# Redesigning a minibinder for a bacterial phosphopantetheinyl transferase

The target is a bacterial protein containing a 4'-phosphopantetheinyl transferase domain. Its site consists of a helix, several β-strands and nearby loops, and the binder is a 65-residue miniprotein. All structures and binding outcomes here are computed predictions, and none is measured in an assay.

Target sequence: MQEGSKPHGHRLLEAMREEHAFTSLSHSGGLVAVAGADAAVGIDIEAMRPGRRWAEIARRTWGSTPAGEAEFYEKWTLHEALFKARGEGLEAGTDGWLTAALDVPPGYAGSVVLSVVLSVGDP

Starting binder: MPAVRAYAVIAPEDSDDVDVILYRIELMSASNRRIGRARRRSFRVDPADLEEVIREGLRALRRRR

Structure prediction before any mutation:
């Protein structure tokens, strides 16, 4: 293991944790993404690969066939972000969560999810 | 008026040339739309200063405009 060269993802996560109580990290295709918020948060990015069997993956993962590749990546990143934040993916629905697609670099897709239920004892 | 905000940063994982994208994502609880709104800033960061520049950038995004 090479010491002295900390991956950018760990450094970004540490900086985000200094500013926000909840964080999430994702990396794909040479990019790293880190999210932060004051409630449970999840982030996922995915490099869009030629030849990926997205229809088959969607059927196995959340039980339906997307209309096309763009819808697949929208749902896939949403599914992954939800799973990271709460332990269950898109199959459990989005009730109690706010979601957004990210304007990410070309060739990628990304989603952020955020809980509307605060986990602190504040009324 | 935004109800809830999340923040994000995207950067190359291992490159010495760190082009960073910072996001402020406003997720609106009153909207029937399934989209949030994001404010995005892109800039180049010296790897040695990465944490400090990210912290400063996040604080600036929090203050708005």
């Amino acid at each position: 293991m090479q010491e002295g060269s900390k991956p950018h993802g760990h450094r970004l996560l540490e900086a985000m944790r200094e500013e926000h109580a909840f964080t999430s990290l994702s990396h794909s295709g040479g990019l790293v993404a880190v999210a932060g918020a004051d409630a449970a948060v999840g982030i996922d990015i995915e490099a869009m690969r030629p030849g990926r069997r997205w229809a088959e993956i969607a059927r196995r993962t959340w039980g339906s066939t997307p209309a096309g590749e763009a819808e697949f990546y929208e749902k896939w990143t949403l599914h992954e972000a939800l799973f990271k934040a709460r332990g269950e993916g898109l199959e459990a629905g989005t009730d109690g969560w706010l979601t957004a697609a990210l304007d990410v670099p070309p060739g990628y897709a990304g989603s952020v999810v955020l809980s509307v239920v605060l986990s602190v004892g504040d009324p | 008026m935004p109800a809830v905000r999340a923040y994000a940063v995207i950067a190359p994982e291992d490159s010495d040339d760190v082009d960073v994208i910072l996001y402020r994502i406003e997720l609106m609880s009153a909207s029937n739309r399934r989209i949030g709104r994001a404010r995005r800033r892109s800039f180049r960061v010296d790897p040695a200063d990465l944490e400090e520049v990210i912290r400063e950038g996040l604080r600036a995004l929090r203050r708005r405009r």

The binder's first strand pairs with the target strand running from V32 to G36. Its second strand lies against target residues including L98, L102 and P105, and its helix runs along the target helix from H8 to E19. Replacements are always in the binder. Each mutant is compared with the parent, the best design so far.

## A11F, D14P and R34H

Binder A11 pairs its backbone with target V32, while loop residues D14 and R34 graze target H8 and T99. Predicted binding is greatly diminished. The mutant cannot be placed reliably on the target, so no contacts explain the loss.

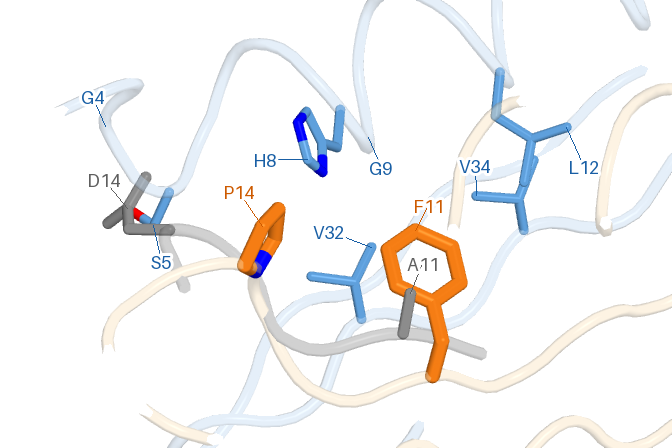
A11F and D14P near target H8, L12 and V32, with old side chains gray, new ones orange and target residues blue. These views use one predicted model apiece and draw its polar contacts as dashes; the text goes by what most predictions agree on, which may be fewer bonds.

## P12Q and I35L

Binder P12 ends the first strand with a backbone hydrogen bond to target H8, and I35 brushes target T99. For predicted binding, the pair is inconsequential. Q12 lacks that bond and L35 skims target A101, so the bond appears dispensable.

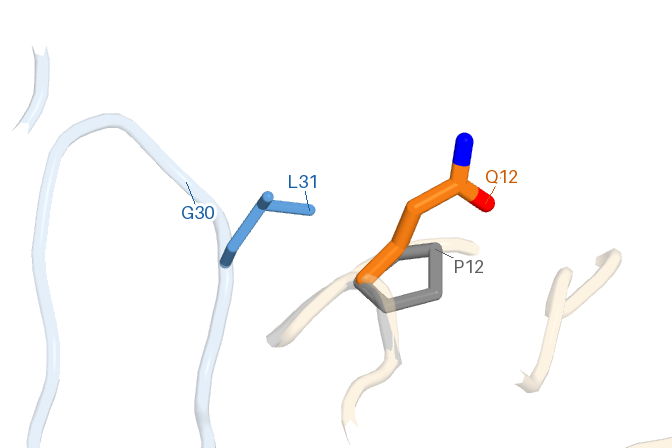
P12Q beside target G30 and L31.

## D14A, L27A and R40Y

Binder D14 grazes target H8, L27 rests against target L98, T99 and L114, and R40 forms a salt bridge and hydrogen bond with target D103. The replacements leave a much weaker predicted binder. A27 reaches only L98, Y40 hardly meets D103, and binder I10 and I21 also lose packing. Lost hydrophobic burial and lost charge pairing could both contribute.

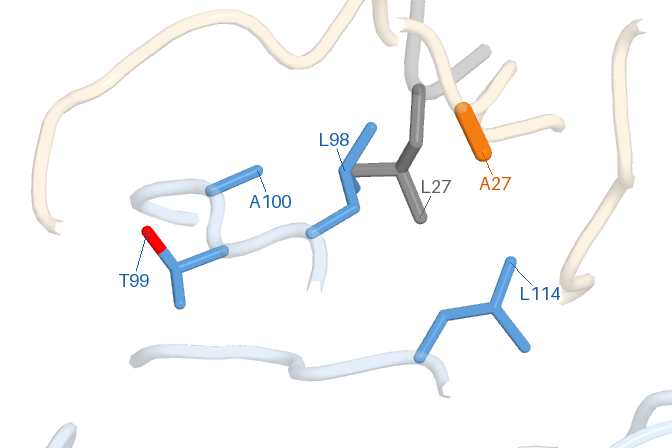
L27A beside target L98, T99 and L114.

## A11F and R33P

Binder A11 pairs with target V32, and R33 has no steady partner. Following these replacements, modelled binding is sharply reduced. F11 keeps the pairing and adds contact with target H8, G9 and L12, and P33 meets target L98. However, binder P12 and E13 lose hydrogen bonds to H8, and I10 leaves target V104. The ring may be pushing the strand out of position.

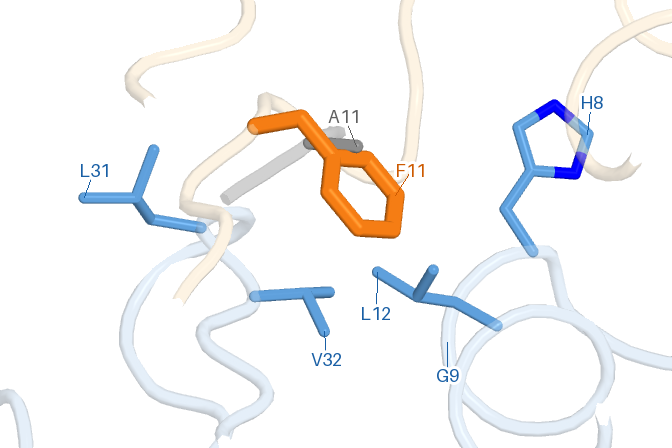
A11F among target H8, G9, L12 and V32.

## I10V, A11F and E51V

Binder I10 contacts target L31, A33 and V104, A11 pairs with target V32, and E51 forms a salt bridge with target R11. This mutant looks like a far worse binder in the prediction. It has no dependable placement. Phenylalanine at 11 is a recurring suspect, though valine at 51 also removes a complementary charge.

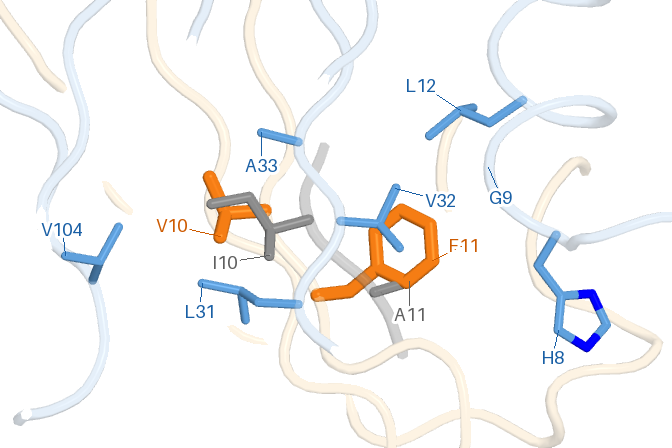
I10V and A11F near target L31, V32, A33 and V104.

## A11F and V18P

Here A11, paired with target V32, is replaced along with V18, which lies against target H8. Computed binding is greatly diminished, and the arrangement of the complex is uncertain. Besides the ring's bulk, proline may disturb the binder's second strand, since it lacks a backbone NH.

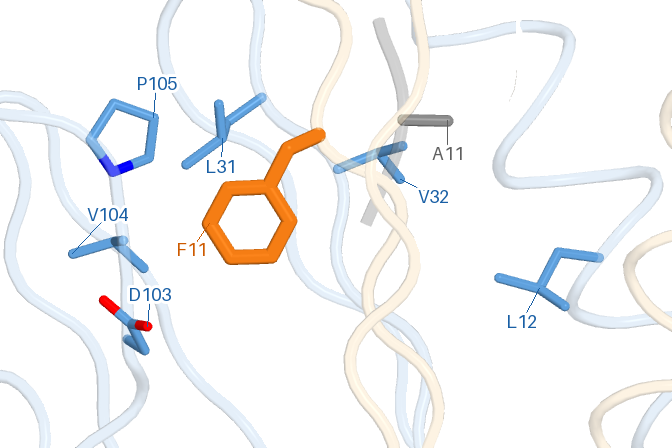
A11F with target L12, L31 and V32.

## A6V and L50F

Binder A6 only skims target G36, A37, V41 and V112, while helix residue L50 sits against target H8, R11 and L12. For predicted binding, the pair is very harmful. V6 packs with target V41, V112 and L114, and F50 keeps leucine's partners, but binder I10 loses target V104. The contacts do not explain so large a drop.

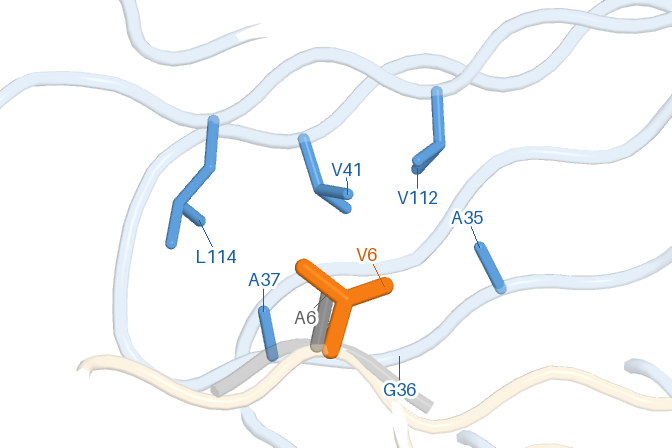
A6V near target V41, V112 and L114.

## V9M and G36D

Binder V9 touches target L12 and pairs with target V34, and binder G36 grazes target T99 and A100. The replacements leave a far weaker predicted binder, without a reliable docked position. Methionine may be too long between the target's strand and helix, or aspartate may not fit where glycine does.

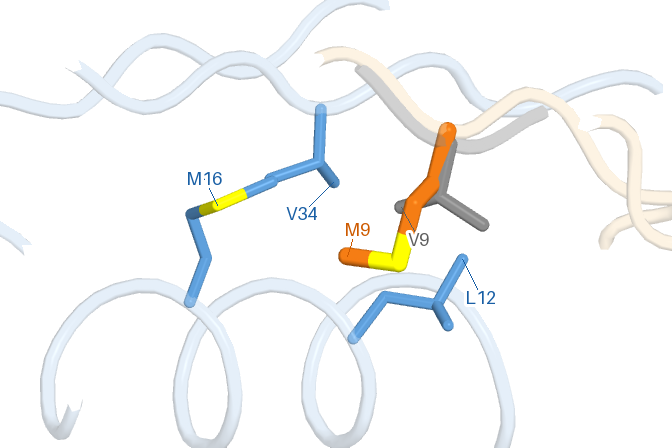
V9M among target L12, M16 and V34.

## R40E and L50H

Binder R40 pairs with target D103, and L50 contacts target H8, R11 and L12. Following the replacements, predicted binding is severely reduced and no convincing complex forms. Glutamate would face a like charge, and histidine would put a polar ring against L12. Either could be responsible.

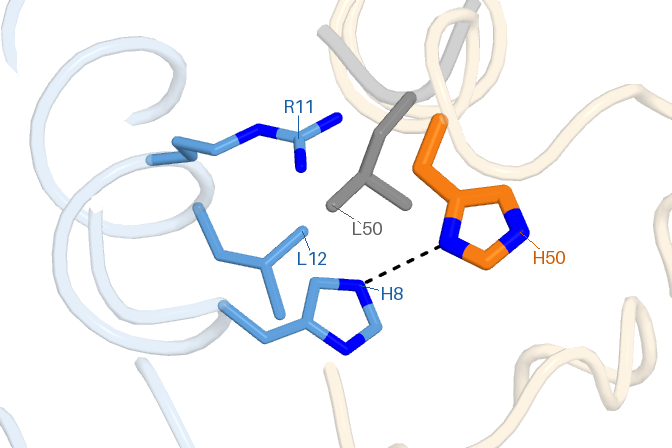
L50H beside target H8, R11 and L12.

## A8L, I35M and L58R

Binder A8 touches target A35, I35 brushes target T99, and L58 leans on target M16. The mutant looks like a much worse binder in the model, which cannot settle its position. Leucine may crowd the paired strands, and arginine brings charge to a hydrophobic contact.

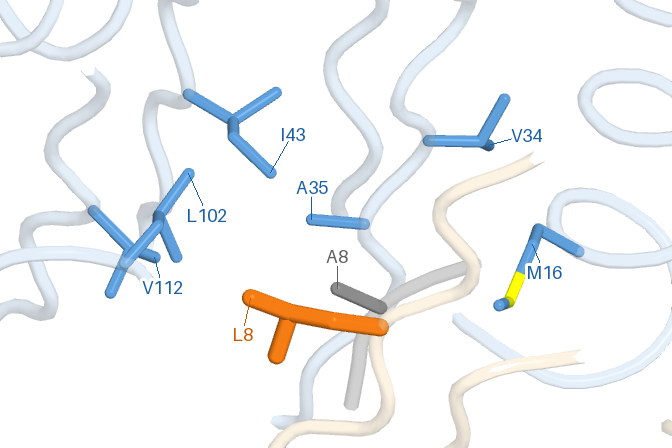
A8L near target A35, I43, L102 and V112.

## S15N and P47R

Here S15, which grazes target H8, is replaced along with P47, whose backbone hydrogen-bonds to target R11. Predicted binding is greatly diminished. N15 still grazes H8, but R47 makes no lasting contact. Binder L50 also loses target R11, and I10 and R40 lose contacts. Repulsion between R47 and target R11 is a plausible cause.

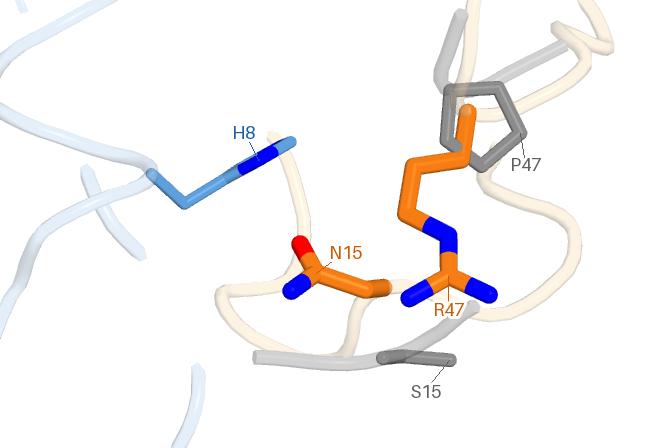
P47R and S15N, with target H8.

## A11L and R62H

Binder A11 pairs with target V32, and R62 forms a salt bridge with target E19. For modelled binding, the pair is very harmful, leaving no trustworthy complex. Leucine's result echoes phenylalanine's and suggests little room at 11, although the shorter, mostly neutral histidine could also cost the salt bridge.

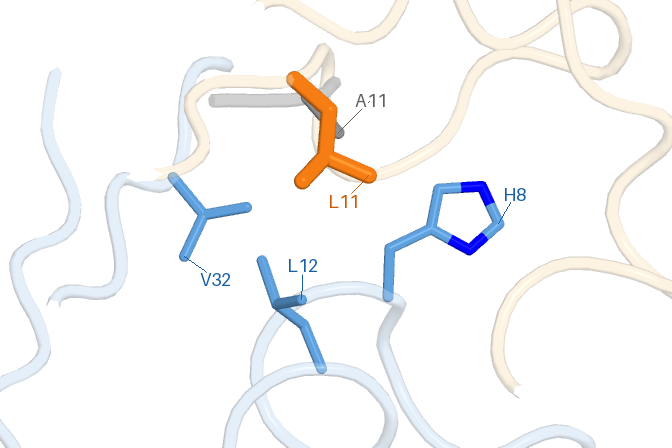
A11L beside target H8, L12 and V32.

## V18P and E51L

Binder V18 contacts target H8, while E51 lies against target R11 and A15 and pairs its charge with R11. The replacements leave a far weaker predicted binder whose placement is unresolved. Strand disruption and loss of the salt bridge are both possible, so A11F need not explain all of the earlier losses involving these positions.

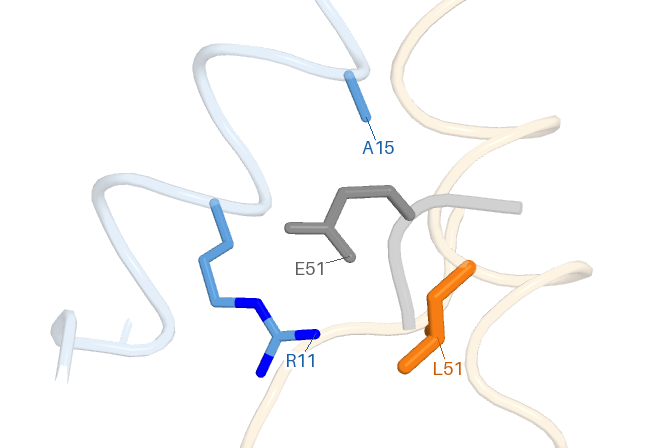
E51L near target R11 and A15, with the mutant laid onto the parent's pose.

## A6V, A30R and P47A

Binder A6 lightly touches the patch around target V41 and V112, A30 has no steady partner, and the P47 backbone bonds to target R11. Following these replacements, predicted binding is enhanced, and this mutant becomes the parent.

V6 packs with target V41, V112 and L114, A47 keeps the backbone bond, and R30 makes no lasting contact. Binder P12 and E13 each lose a hydrogen bond to target H8, and I54 leaves target A15. Better filling of the hydrophobic patch may explain the gain, though A6V is not isolated. It makes the same contacts alongside L50F, which points to phenylalanine as the problem in that mutant.

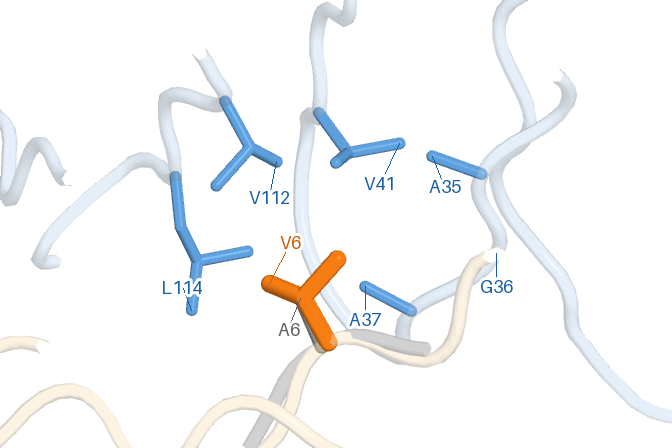
A6V near target V41, V112 and L114.

## P12Q and L58I

In the new parent, P12 only skims target H8 and G30 to V32, and L58 rests on target M16. The mutant looks like a better binder in the prediction and becomes the parent.

Q12 remains peripheral and I58 keeps M16, while binder E13 loses backbone pairing with target H8 and I25 leaves target L102. These contacts offer no clear reason for the gain. The earlier neutral result with P12Q hints at L58I, but both the parent and the accompanying replacement differ.

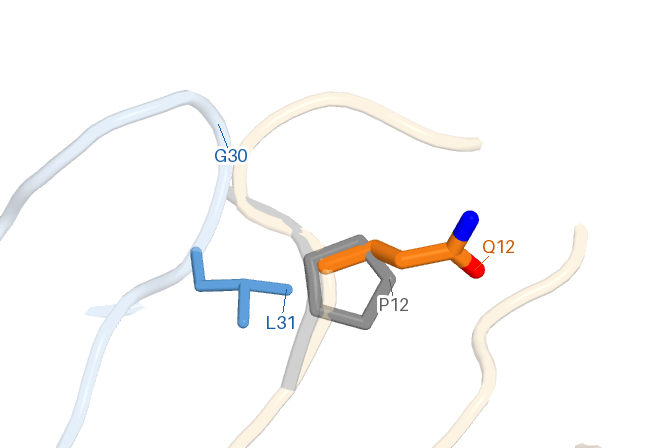
P12Q beside target G30 and L31.

## R34H and A48E

Here R34, now without a steady partner, is replaced along with A48, which grazes target R11. Predicted binding is essentially unaffected, and the parent stays. H34 hydrogen-bonds to target W97 and T99 and touches L98, while E48 forms no salt bridge. The new bonds may merely replace bonds to water.

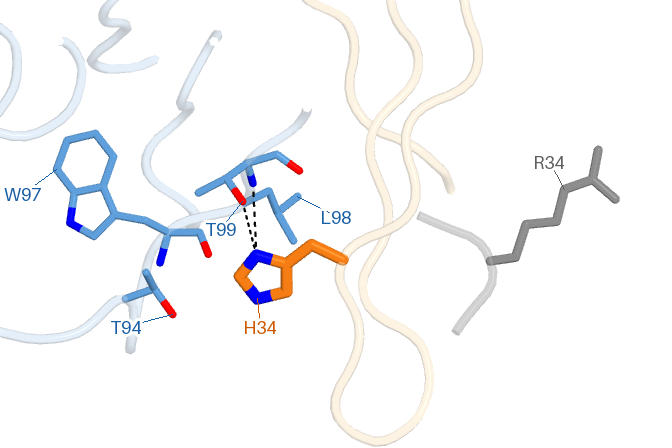
R34H near target W97, L98 and T99, with the parent laid onto the mutant's pose.

## I10V, Y23F and R41A

Binder I10 contacts target L31, A33 and V104, Y23 hydrogen-bonds to the backbone of target D103, and R41 has no steady partner. For computed binding, the set is inconsequential and is not kept. V10 loses V104, and F23 gives up the hydrogen bond but lies against target L102 and D103. Both positions seem to tolerate slightly smaller hydrophobic residues.

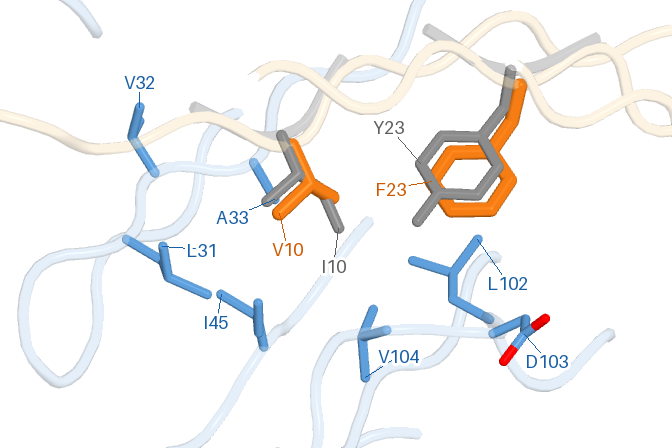
I10V and Y23F near target L31, A33, L102, D103 and V104.

## Y7V, I35L and S42R

Binder Y7 rests against target H20 and pairs with target G36, while I35 and S42 have no steady partners. The replacements leave a weaker predicted binder. V7 keeps both partners and adds target M16, L35 grazes target T99, and R42 stays clear. Binder V9 loses packing with target V34, so removing the ring may loosen the neighbouring fit, though the binder helix gains contacts.

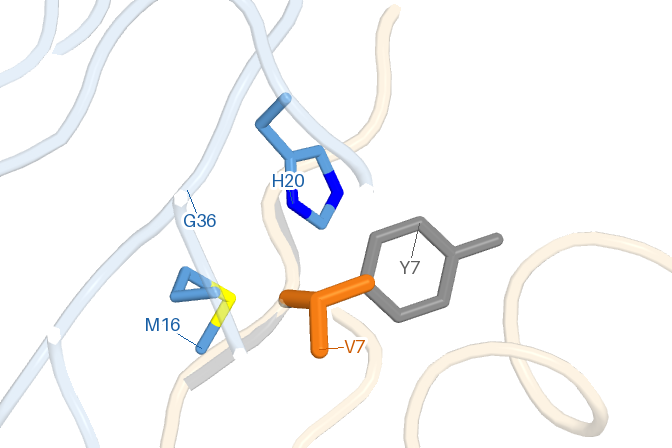
Y7V beside target M16, H20 and G36.

## S15N, Y23R and E51I

The binder's S15 backbone bonds to target H8, Y23 bonds to target D103, and E51 pairs with target R11. Following the replacements, predicted binding is sharply reduced, with no credible placement. Isoleucine, like valine and leucine, cannot match R11's charge. Arginine at 23 may also suit the nearby hydrophobic surface less well than a ring.

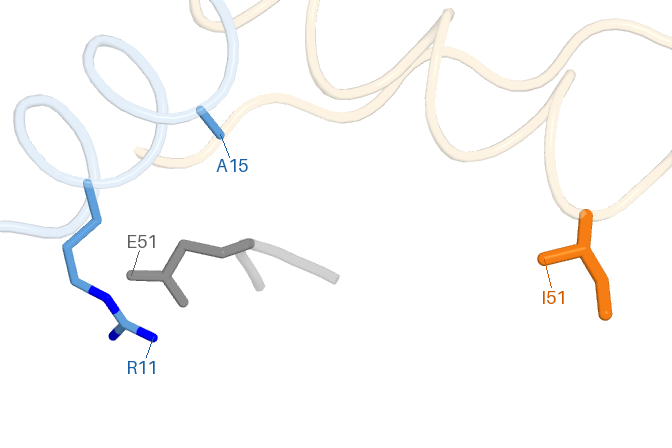
E51I near target R11 and A15, with the mutant laid onto the parent's pose.

## The final design and what the target favors

The best design carries A6V, P12Q, A30R, P47A and L58I. Its interface is modelled with confidence, and it is predicted to bind better than the starting binder.

Final binder: MPAVRVYAVIAQEDSDDVDVILYRIELMSRSNRRIGRARRRSFRVDAADLEEVIREGIRALRRRR

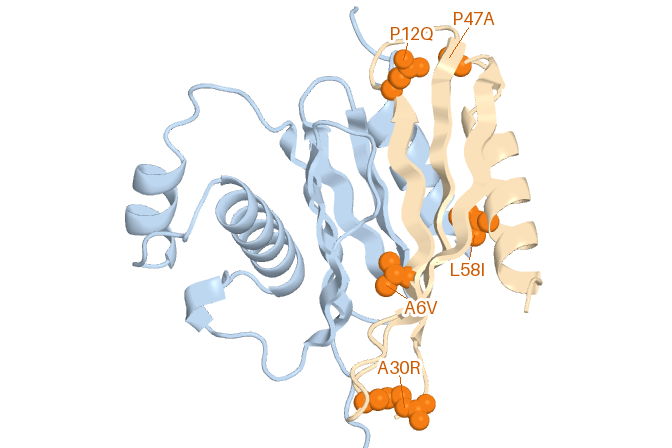
The final complex, with the target pale blue, the binder pale orange and side chains that differ from the start as orange spheres.

The predictions favor a first strand paired through binder Y7, V9, A11 and E13 with target G36, V34, V32 and G30. Side-chain size appears to matter along it: valine at 6 for target V41, V112 and L114, tyrosine at 7, alanine at 8 and 11, valine at 9, and isoleucine or valine at 10. Across the rest of the sheet, they favor an aromatic ring at 23, leucine at 27 for target L98 and L114, and arginine at 40 for target D103.

On the binder helix, the favored pattern is aliphatic L50, I54 and I58 against target L12, A15 and M16. These are flanked by complementary charges: E51 for target R11, R55 for target E18, and R59 and R62 for target E19.

The predictions disfavor bulk at 8, 9 or 11, proline at 18, rings at 50, hydrophobic residues at 51, and like charges facing target R11 or D103. Every mutant carries several replacements, so these single-position preferences remain inferences. Extra contacts alone do not ensure better predicted binding.